# Interface changes in a minibinder against a MaoC-like protein

The target is a bacterial MaoC-like domain-containing protein.

Target sequence: MMSGLFLEDLYLGQKFTTDPVTISESEIIAFAEKYDPQPFHIDKDSAEKSVYGGLIASGFQTIAIAAGQWLRTGLLKGTSLGGPGMKDISWLAPVRPGDVLNTLVEITDCRVSKSRSDRGIVHFQYTISNKGGVVAIFTTIIMVRKRN

Starting binder: KKFEITEETKEEFLKFVEEKGKKYKKLFKSKESFLYVMLLIFLQNNGYDFGTNKKASEFVKSVE

Predicted structure:
């Protein structure tokens, strides 16, 4: 019961939800100071004067939160082999202090690897939303072990 | 507050989808996934809670 899903357990169109996450102002500032130090992510006065009209989270933070919540499900624990990349990243709306983020993860491609018979290639599309709408979407490309 | 599945709440949701959802439709290959995300937004926007993913999935199928 401690191992996650193997390739054989996954299928095209399969969906998963993750637990909601509330993002705080202090988390937004702390992340941005380290990883995305633009004024509208750090300084409330600068953010108020910006086109965003207030502080917003780094787009990288939004992706990291969703990926983290997906991993916390444990559904690929021990069966994910990592992957070569991500694709189709779009930030569609700002994320603000106090937002509650929901994520739907959907399998959009799922196939046996042609070059490595012990694994498959799976595309996981993340759709991240708050009460205002969809804020971001991205896809990870993940190699997943076969059961044998 | 708990979300009740009624003809009225189905109509409210479908109106929300028509008014707010058109711009997101192309992001999804399946109508089910599109409607599920719209439901998550709708519930949060209105302060509703389904309690379970099963009930949410049932609702989406009933309006699909």
């Amino acid at each position: 019961m401690m191992s996650g899903l193997f390739l054989e357990d996954l299928y095209l169109g399969q969906k998963f939800t993750t637990d909601p996450v509330t993002i705080s102002e202090s988390e937004i500032i702390a992340f941005a100071e380290k990883y995305d130090p633009q004024p509208f992510h750090i300084d409330k006065d600068s953010a108020e004067k910006s086109v965003y009209g207030g502080l917003i989270a780094s787009g990288f933070q939004t992706i990291a939160i969703a990926a983290g919540q997906w991993l916390r499900t444990g559904l690929l624990k021990g069966t994910s082999l990592g992957g070569p990349g991500m694709k189709d990243i779009s930030w569609l709306a700002p994320v603000r202090p106090g937002d509650v983020l929901n994520t739907l993860v959907e399998i959009t491609d799922c196939r046996v690897s042609k070059s490595r018979s012990d694994r498959g290639i799976v595309h996981f599309q993340y759709t991240i939303s708050n009460k205002g709408g969809v804020v971001a979407i991205f896809t990870t490309i993940i190699m997943v072990r076969k059961r044998n | 507050k708990k979300f009740e599945i009624t003809e009225e709440t189905k109509e409210e949701f479908l109106k929300f989808v028509e008014e707010k959802g058109k711009k997101y439709k192309k992001l999804f290959k399946s109508k089910e996934s599109f409607l599920y995300v719209m439901l998550l937004i709708f519930l949060q926007n209105n302060g509703y809670d389904f309690g379970t993913n099963k009930k949410a999935s049932e609702f989406v199928k009933s309006v699909e």

All structures and binding outcomes here are computed predictions of each variant's interface, not measurements.

## Step 1: Y24M, E32K, Q44Y

In the starting binder, the first baseline, Tyr24 contacts target Gly133 and Val134, Glu32 forms a salt bridge with target Lys15, and Gln44 hydrogen-bonds to the target backbone at Val100 and Lys131. With all three replaced, the modelled interaction gets far weaker, and the baseline stays. The variant cannot be placed reliably; repulsion between the new lysine and target Lys15 may contribute.

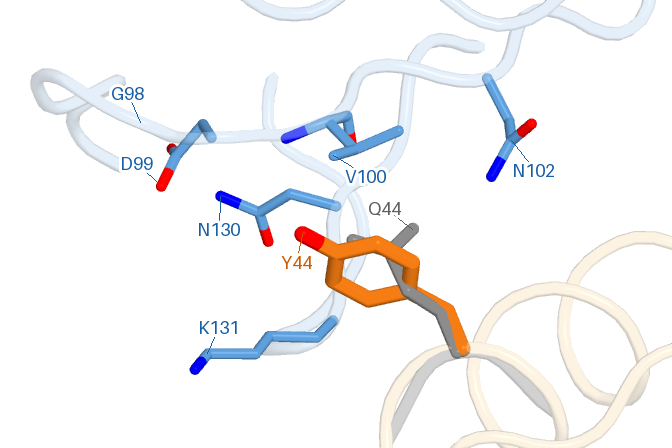
Q44Y overlaid on the baseline pose near target Val100 and Lys131, with the old side chain gray, the new orange and target residues blue. Each close-up shows one of several predicted models, with close polar atoms joined by dashes; the text goes by what most predictions agree on, which may be fewer bonds.

## Step 2: Y36T, Q44N, N53Q

Besides shortening binder Gln44, this step changes Tyr36, which rests on target Thr17 and Leu104, and binder Asn53, which hydrogen-bonds to that threonine. The variant is predicted to bind more tightly and becomes the baseline.

Thr36 only grazes the tyrosine's partners, and Asn44 retains the bond to target Val100. Gln53 meets target Phe16 and bonds to the Thr17 backbone, while binder Leu40 reaches target Asn102. Smaller side chains may seat the second helix better, though no change is isolated.

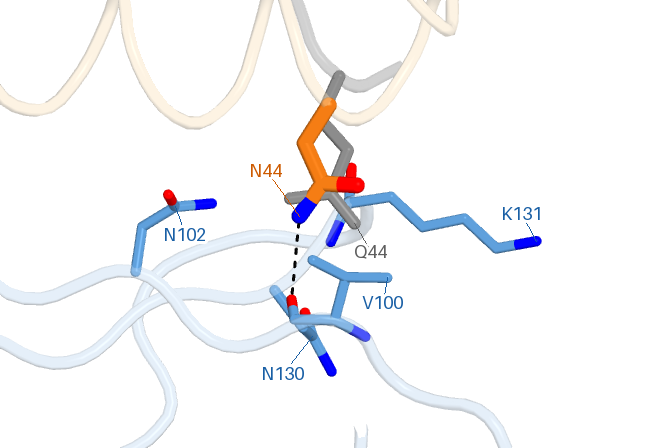
Q44N beside target Val100 and Lys131.

## Step 3: V37E, I41M, N44Q

Binder Val37 lies against target Leu104 and Thr127, Ile41 against target Ser129 and Gly133, and Asn44 bonds to target Val100. These substitutions are expected to hurt badly. No dependable pose emerges, perhaps because Glu37 brings charge against a nonpolar leucine.

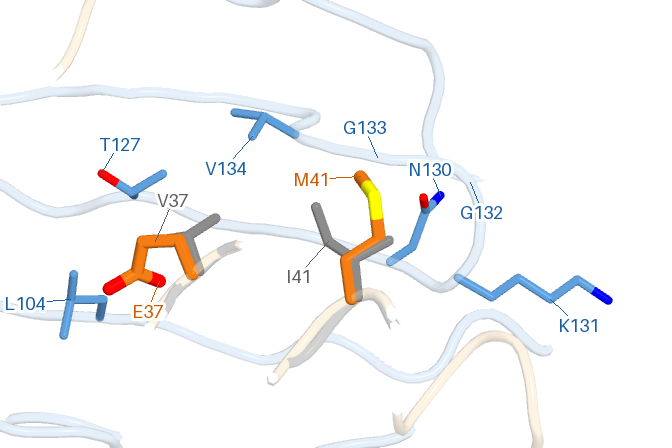
I41M and V37E overlaid on the baseline pose near target Leu104, Thr127 and Gly133.

## Step 4: K31D, S33D, N44Q

Binder Lys31 has no lasting partner, Ser33 hydrogen-bonds to target Glu106, and Asn44 to target Val100. The modelled interface deteriorates sharply, leaving the binder's placement uncertain. Asp33 plausibly exchanges a hydrogen bond for repulsion between carboxylates.

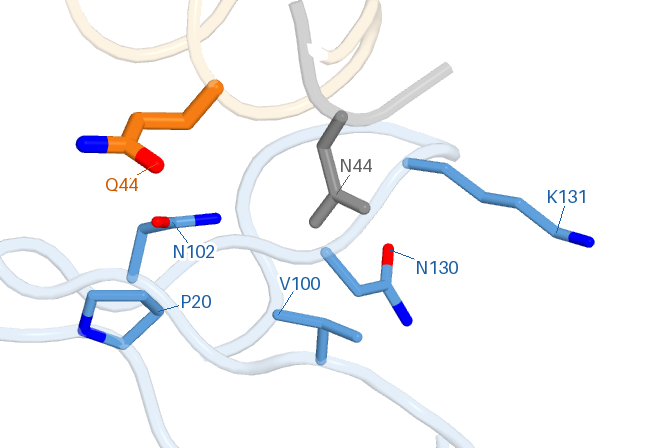
N44Q near target Val100 and Lys131.

## Step 5: E32Y, Q53N

Binder Glu32 pairs with target Lys15, and Gln53 contacts target Phe16 and Thr17. Predicted binding is far weaker after the changes. Tyr32 touches the lysine without a salt bridge, and Asn53 bonds to the threonine but misses the phenylalanine. Aromatic bulk at 32 or shorter reach at 53 could be responsible.

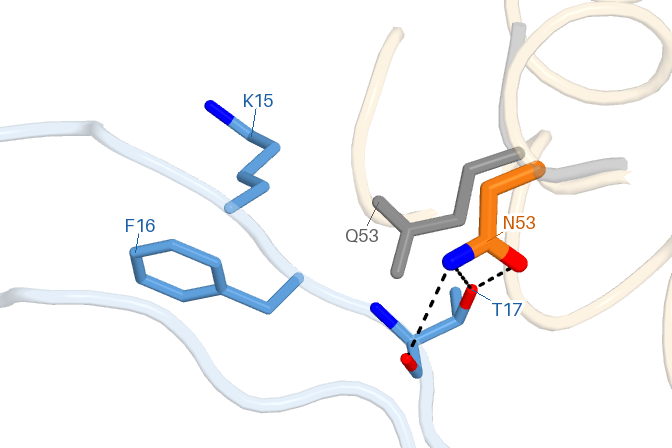
Q53N beside target Phe16 and Thr17.

## Step 6: Y24E, F28L

Tyr24, in the binder's first helix, contacts target Gly133 and Val134; Phe28, in the following loop, leans on target Thr127. The modelled interface improves, and both changes carry forward.

Glu24 preserves the packing and backbone hydrogen bond at target Val134, and Leu28 still meets the threonine. Binder Leu27 gains target Leu92 and Val134, while binder Leu40 gains target Thr17. Smaller neighbours may let Leu27 settle onto its hydrophobic patch.

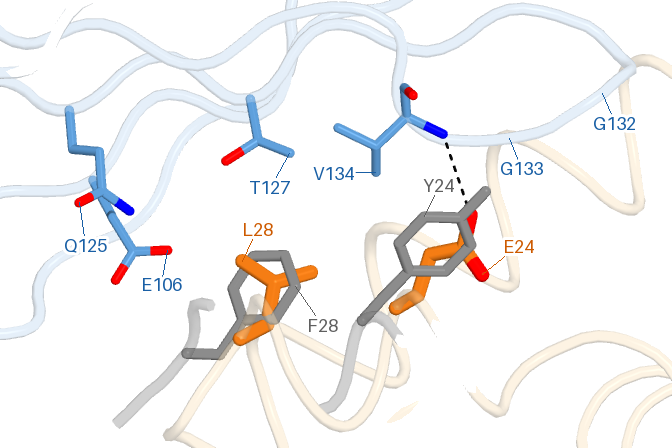
Y24E and F28L near target Thr127 and Val134.

## Step 7: E24P, E32F, Q53E

Binder Glu24, Glu32 and Gln53 make polar contacts with target Val134, Lys15 and Thr17, respectively. The variant is predicted to bind much more weakly. Without a reliable pose the cause is unclear, although an aromatic at 32 again accompanies a large loss.

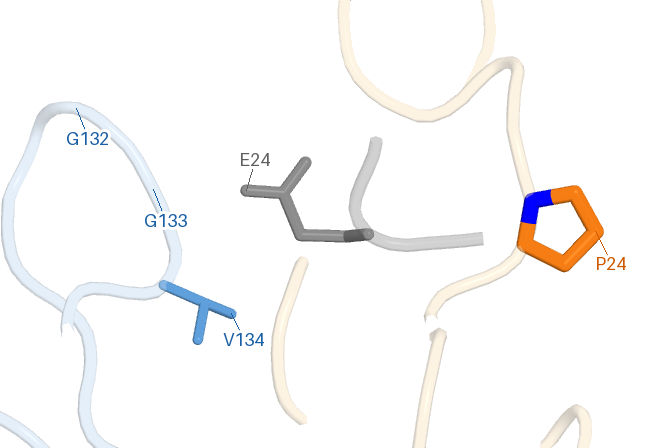
E24P overlaid on the baseline pose near target Gly133 and Val134.

## Step 8: E24Y, S33T

Binder Glu24 bonds to target Val134, and Ser33 to target Glu106. This pair of changes is expected to hurt. Both bonds survive and some contacts are added, but the losses include binder Leu27's contact with target Val134. That fits the idea that tyrosine at 24 hinders the leucine's packing, though Thr33 may also matter.

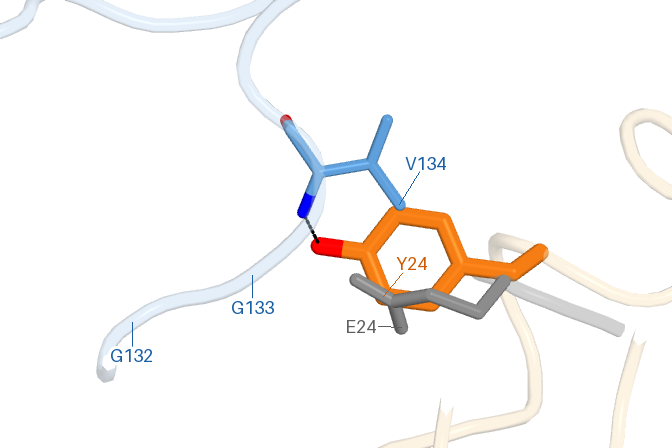
E24Y beside target Gly133 and Val134.

## Step 9: E24P, Q53A

Binder Glu24 and Gln53 hydrogen-bond to the target backbone at Val134 and Thr17. With proline and alanine, the modelled interaction gets weaker. Pro24 still touches the valine and Ala53 just brushes the threonine, but both bonds disappear, a likely source of the loss.

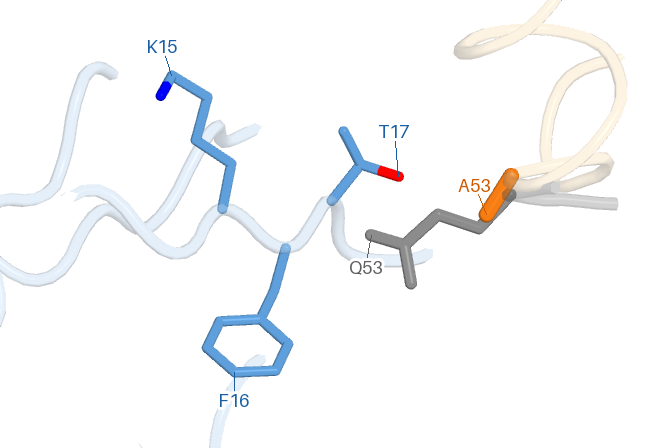
Q53A near target Phe16 and Thr17.

## Step 10: E32F, N44W

Aromatics replace binder Glu32, paired with target Lys15, and Asn44, set against target Val100 and Lys131. The modelled interface deteriorates severely and has no well-defined arrangement. Large rings probably fit these polar contacts poorly.

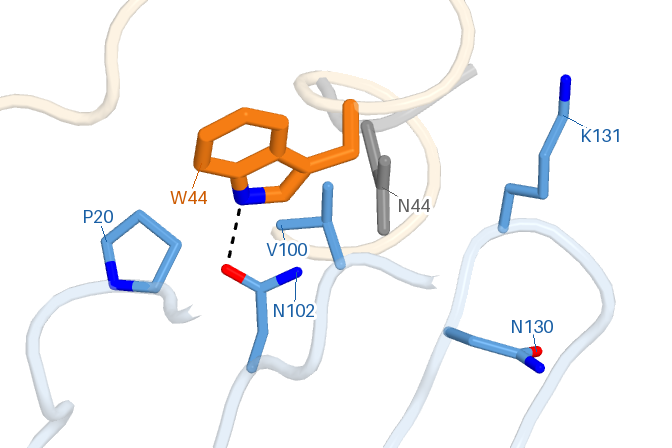
N44W near target Val100 and Lys131.

## Step 11: L28Y, N45E, Q53M

Binder Leu28 touches target Thr127, while Asn45 and Gln53 bond to the target backbone at Lys131 and Thr17. Much weaker binding is predicted, with no trustworthy pose. Removing both amides may cost those hydrogen bonds.

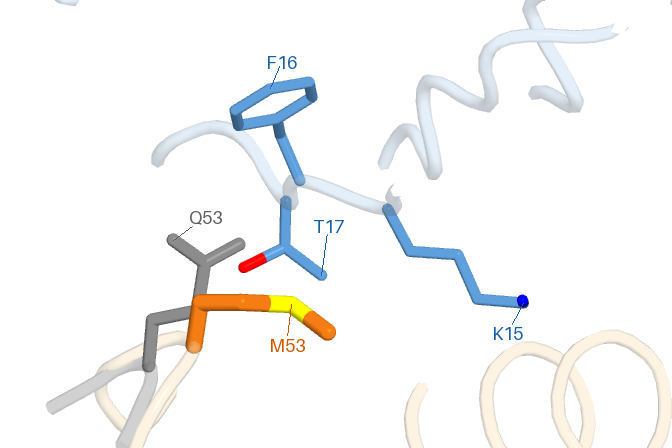
Q53M near target Phe16 and Thr17.

## Step 12: L27E, L28T, L40E

Binder Leu27 covers target Leu92, Val134 and Ile137; Leu28 meets target Thr127; and Leu40 spans target Thr17 and Asn102. Replacing these leucines is expected to hurt greatly. The binder's position becomes uncertain, plausibly because glutamates are costly to bury where leucines sat.

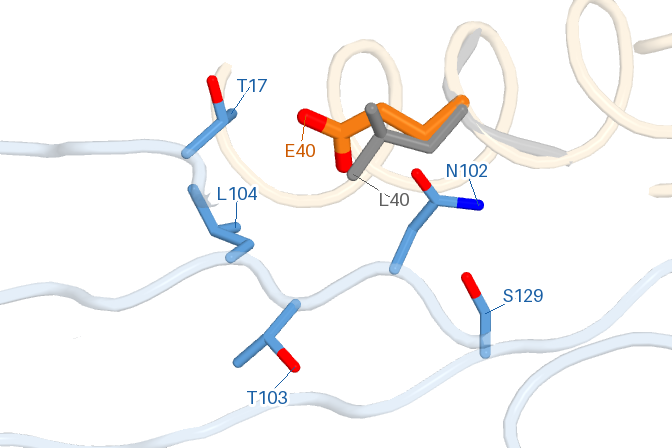
L40E overlaid on the baseline pose near target Thr17 and Asn102.

## Step 13: L27F, L28F

Phenylalanines replace binder Leu27, on the target's hydrophobic patch, and Leu28, on target Thr127. The modelled interaction weakens. Both rings retain the leucines' partners, and Phe28 also reaches target Val134, against which binder Glu24 no longer packs. The added bulk may crowd this region.

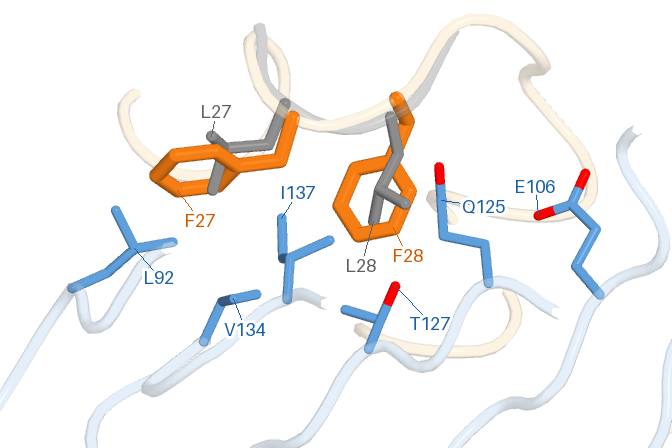
L27F and L28F near target Leu92, Thr127, Val134 and Ile137.

## Step 14: S30W, I41H, N44L

Binder Ser30 skims target Lys15, Ile41 sits against target Ser129, Lys131 and Gly133, and Asn44 bonds to target Val100. The variant is predicted to bind far more weakly and finds no settled position. Leucine's side chain cannot hydrogen-bond, and histidine may suit the isoleucine's site poorly.

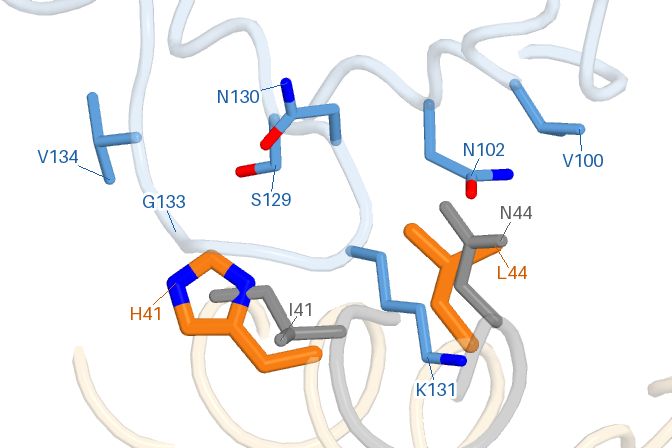
I41H and N44L near target Val100, Ser129 and Lys131.

## Step 15: L28F, E32Q, A56I

Binder Leu28 touches target Thr127, Glu32 pairs with target Lys15, and Ala56, in the binder's third helix, lacks a stable contact. The modelled interaction gets stronger, making this the baseline.

Phe28 and Gln32 keep those partners, although the salt bridge is gone. Ile56 reaches target Thr17, and binder Phe50 now lies on target Pro20, Val100 and Asn102. This added hydrophobic contact may outweigh packing lost by binder Leu40, Asn45 and Gln53, but no single change can be credited.

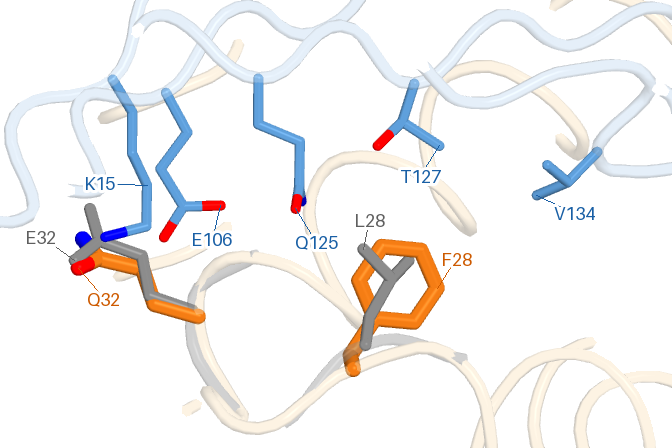
L28F and E32Q near target Lys15 and Thr127.

## Step 16: S30G, L40E, N45G

Binder Ser30 lightly contacts target Lys15 and Glu106, Leu40 rests on target Asn102, and Asn45 bonds to the backbone of target Lys131. The modelled interface deteriorates greatly, so the changes are dropped. Gly30 has no consistent partner, Glu40 keeps the leucine's contact, and Gly45 loses the bond. That loss, a partly buried charge and glycine's tendency to loosen helices could all contribute.

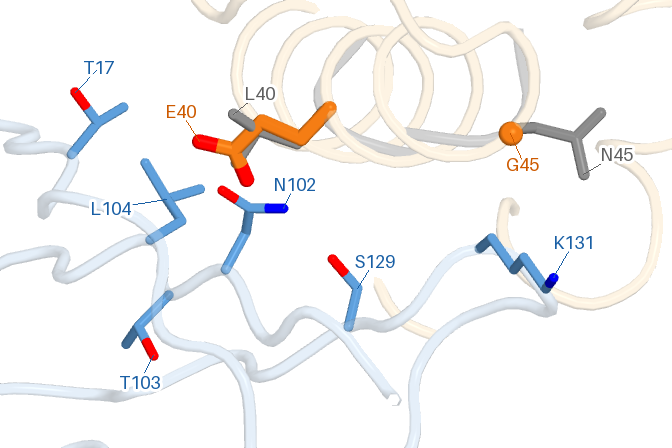
L40E and N45G near target Asn102 and Lys131.

## Combined changes: Y24E, E32Q, Y36T, Q44N, N53Q, A56I

The best design comes from step 15 and is predicted to bind far more tightly than the start, with a confidently modelled interface.

Final binder: KKFEITEETKEEFLKFVEEKGKKEKKLFKSKQSFLTVMLLIFLNNNGYDFGTQKKISEFVKSVE

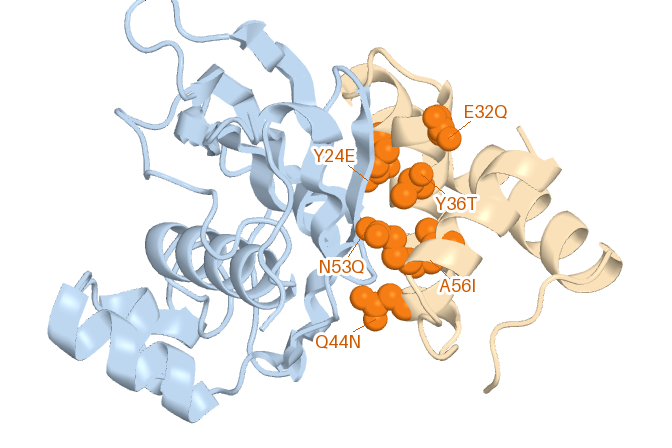
The final complex, with the target pale blue, the binder pale orange and side chains that differ from the start as orange spheres.

The predictions favor hydrophobic binder residues along the target's strands and adjoining loops: Leu27 on target Leu92, Val134 and Ile137; phenylalanine or leucine at 28 on target Thr127; and Val37, Leu40 and Ile41 along the binder's second helix. Binder Phe50 and Ile56 extend this surface to target Pro20 and Thr17.

They also favor binder amides at 44, 45 and 53, bonding to the target backbone at Val100, Lys131 and Thr17. Glu24 suits the site by target Val134, and Ser33 bonds to target Glu106. Neutral Gln32 suffices beside target Lys15.

Because every step combines changes, the cautions are inferences. The predictions disfavor acidic residues at binder positions 27, 33, 37 and 40, aromatics at 24, 27, 32 and 44, and loss of the amides that bond to the target backbone.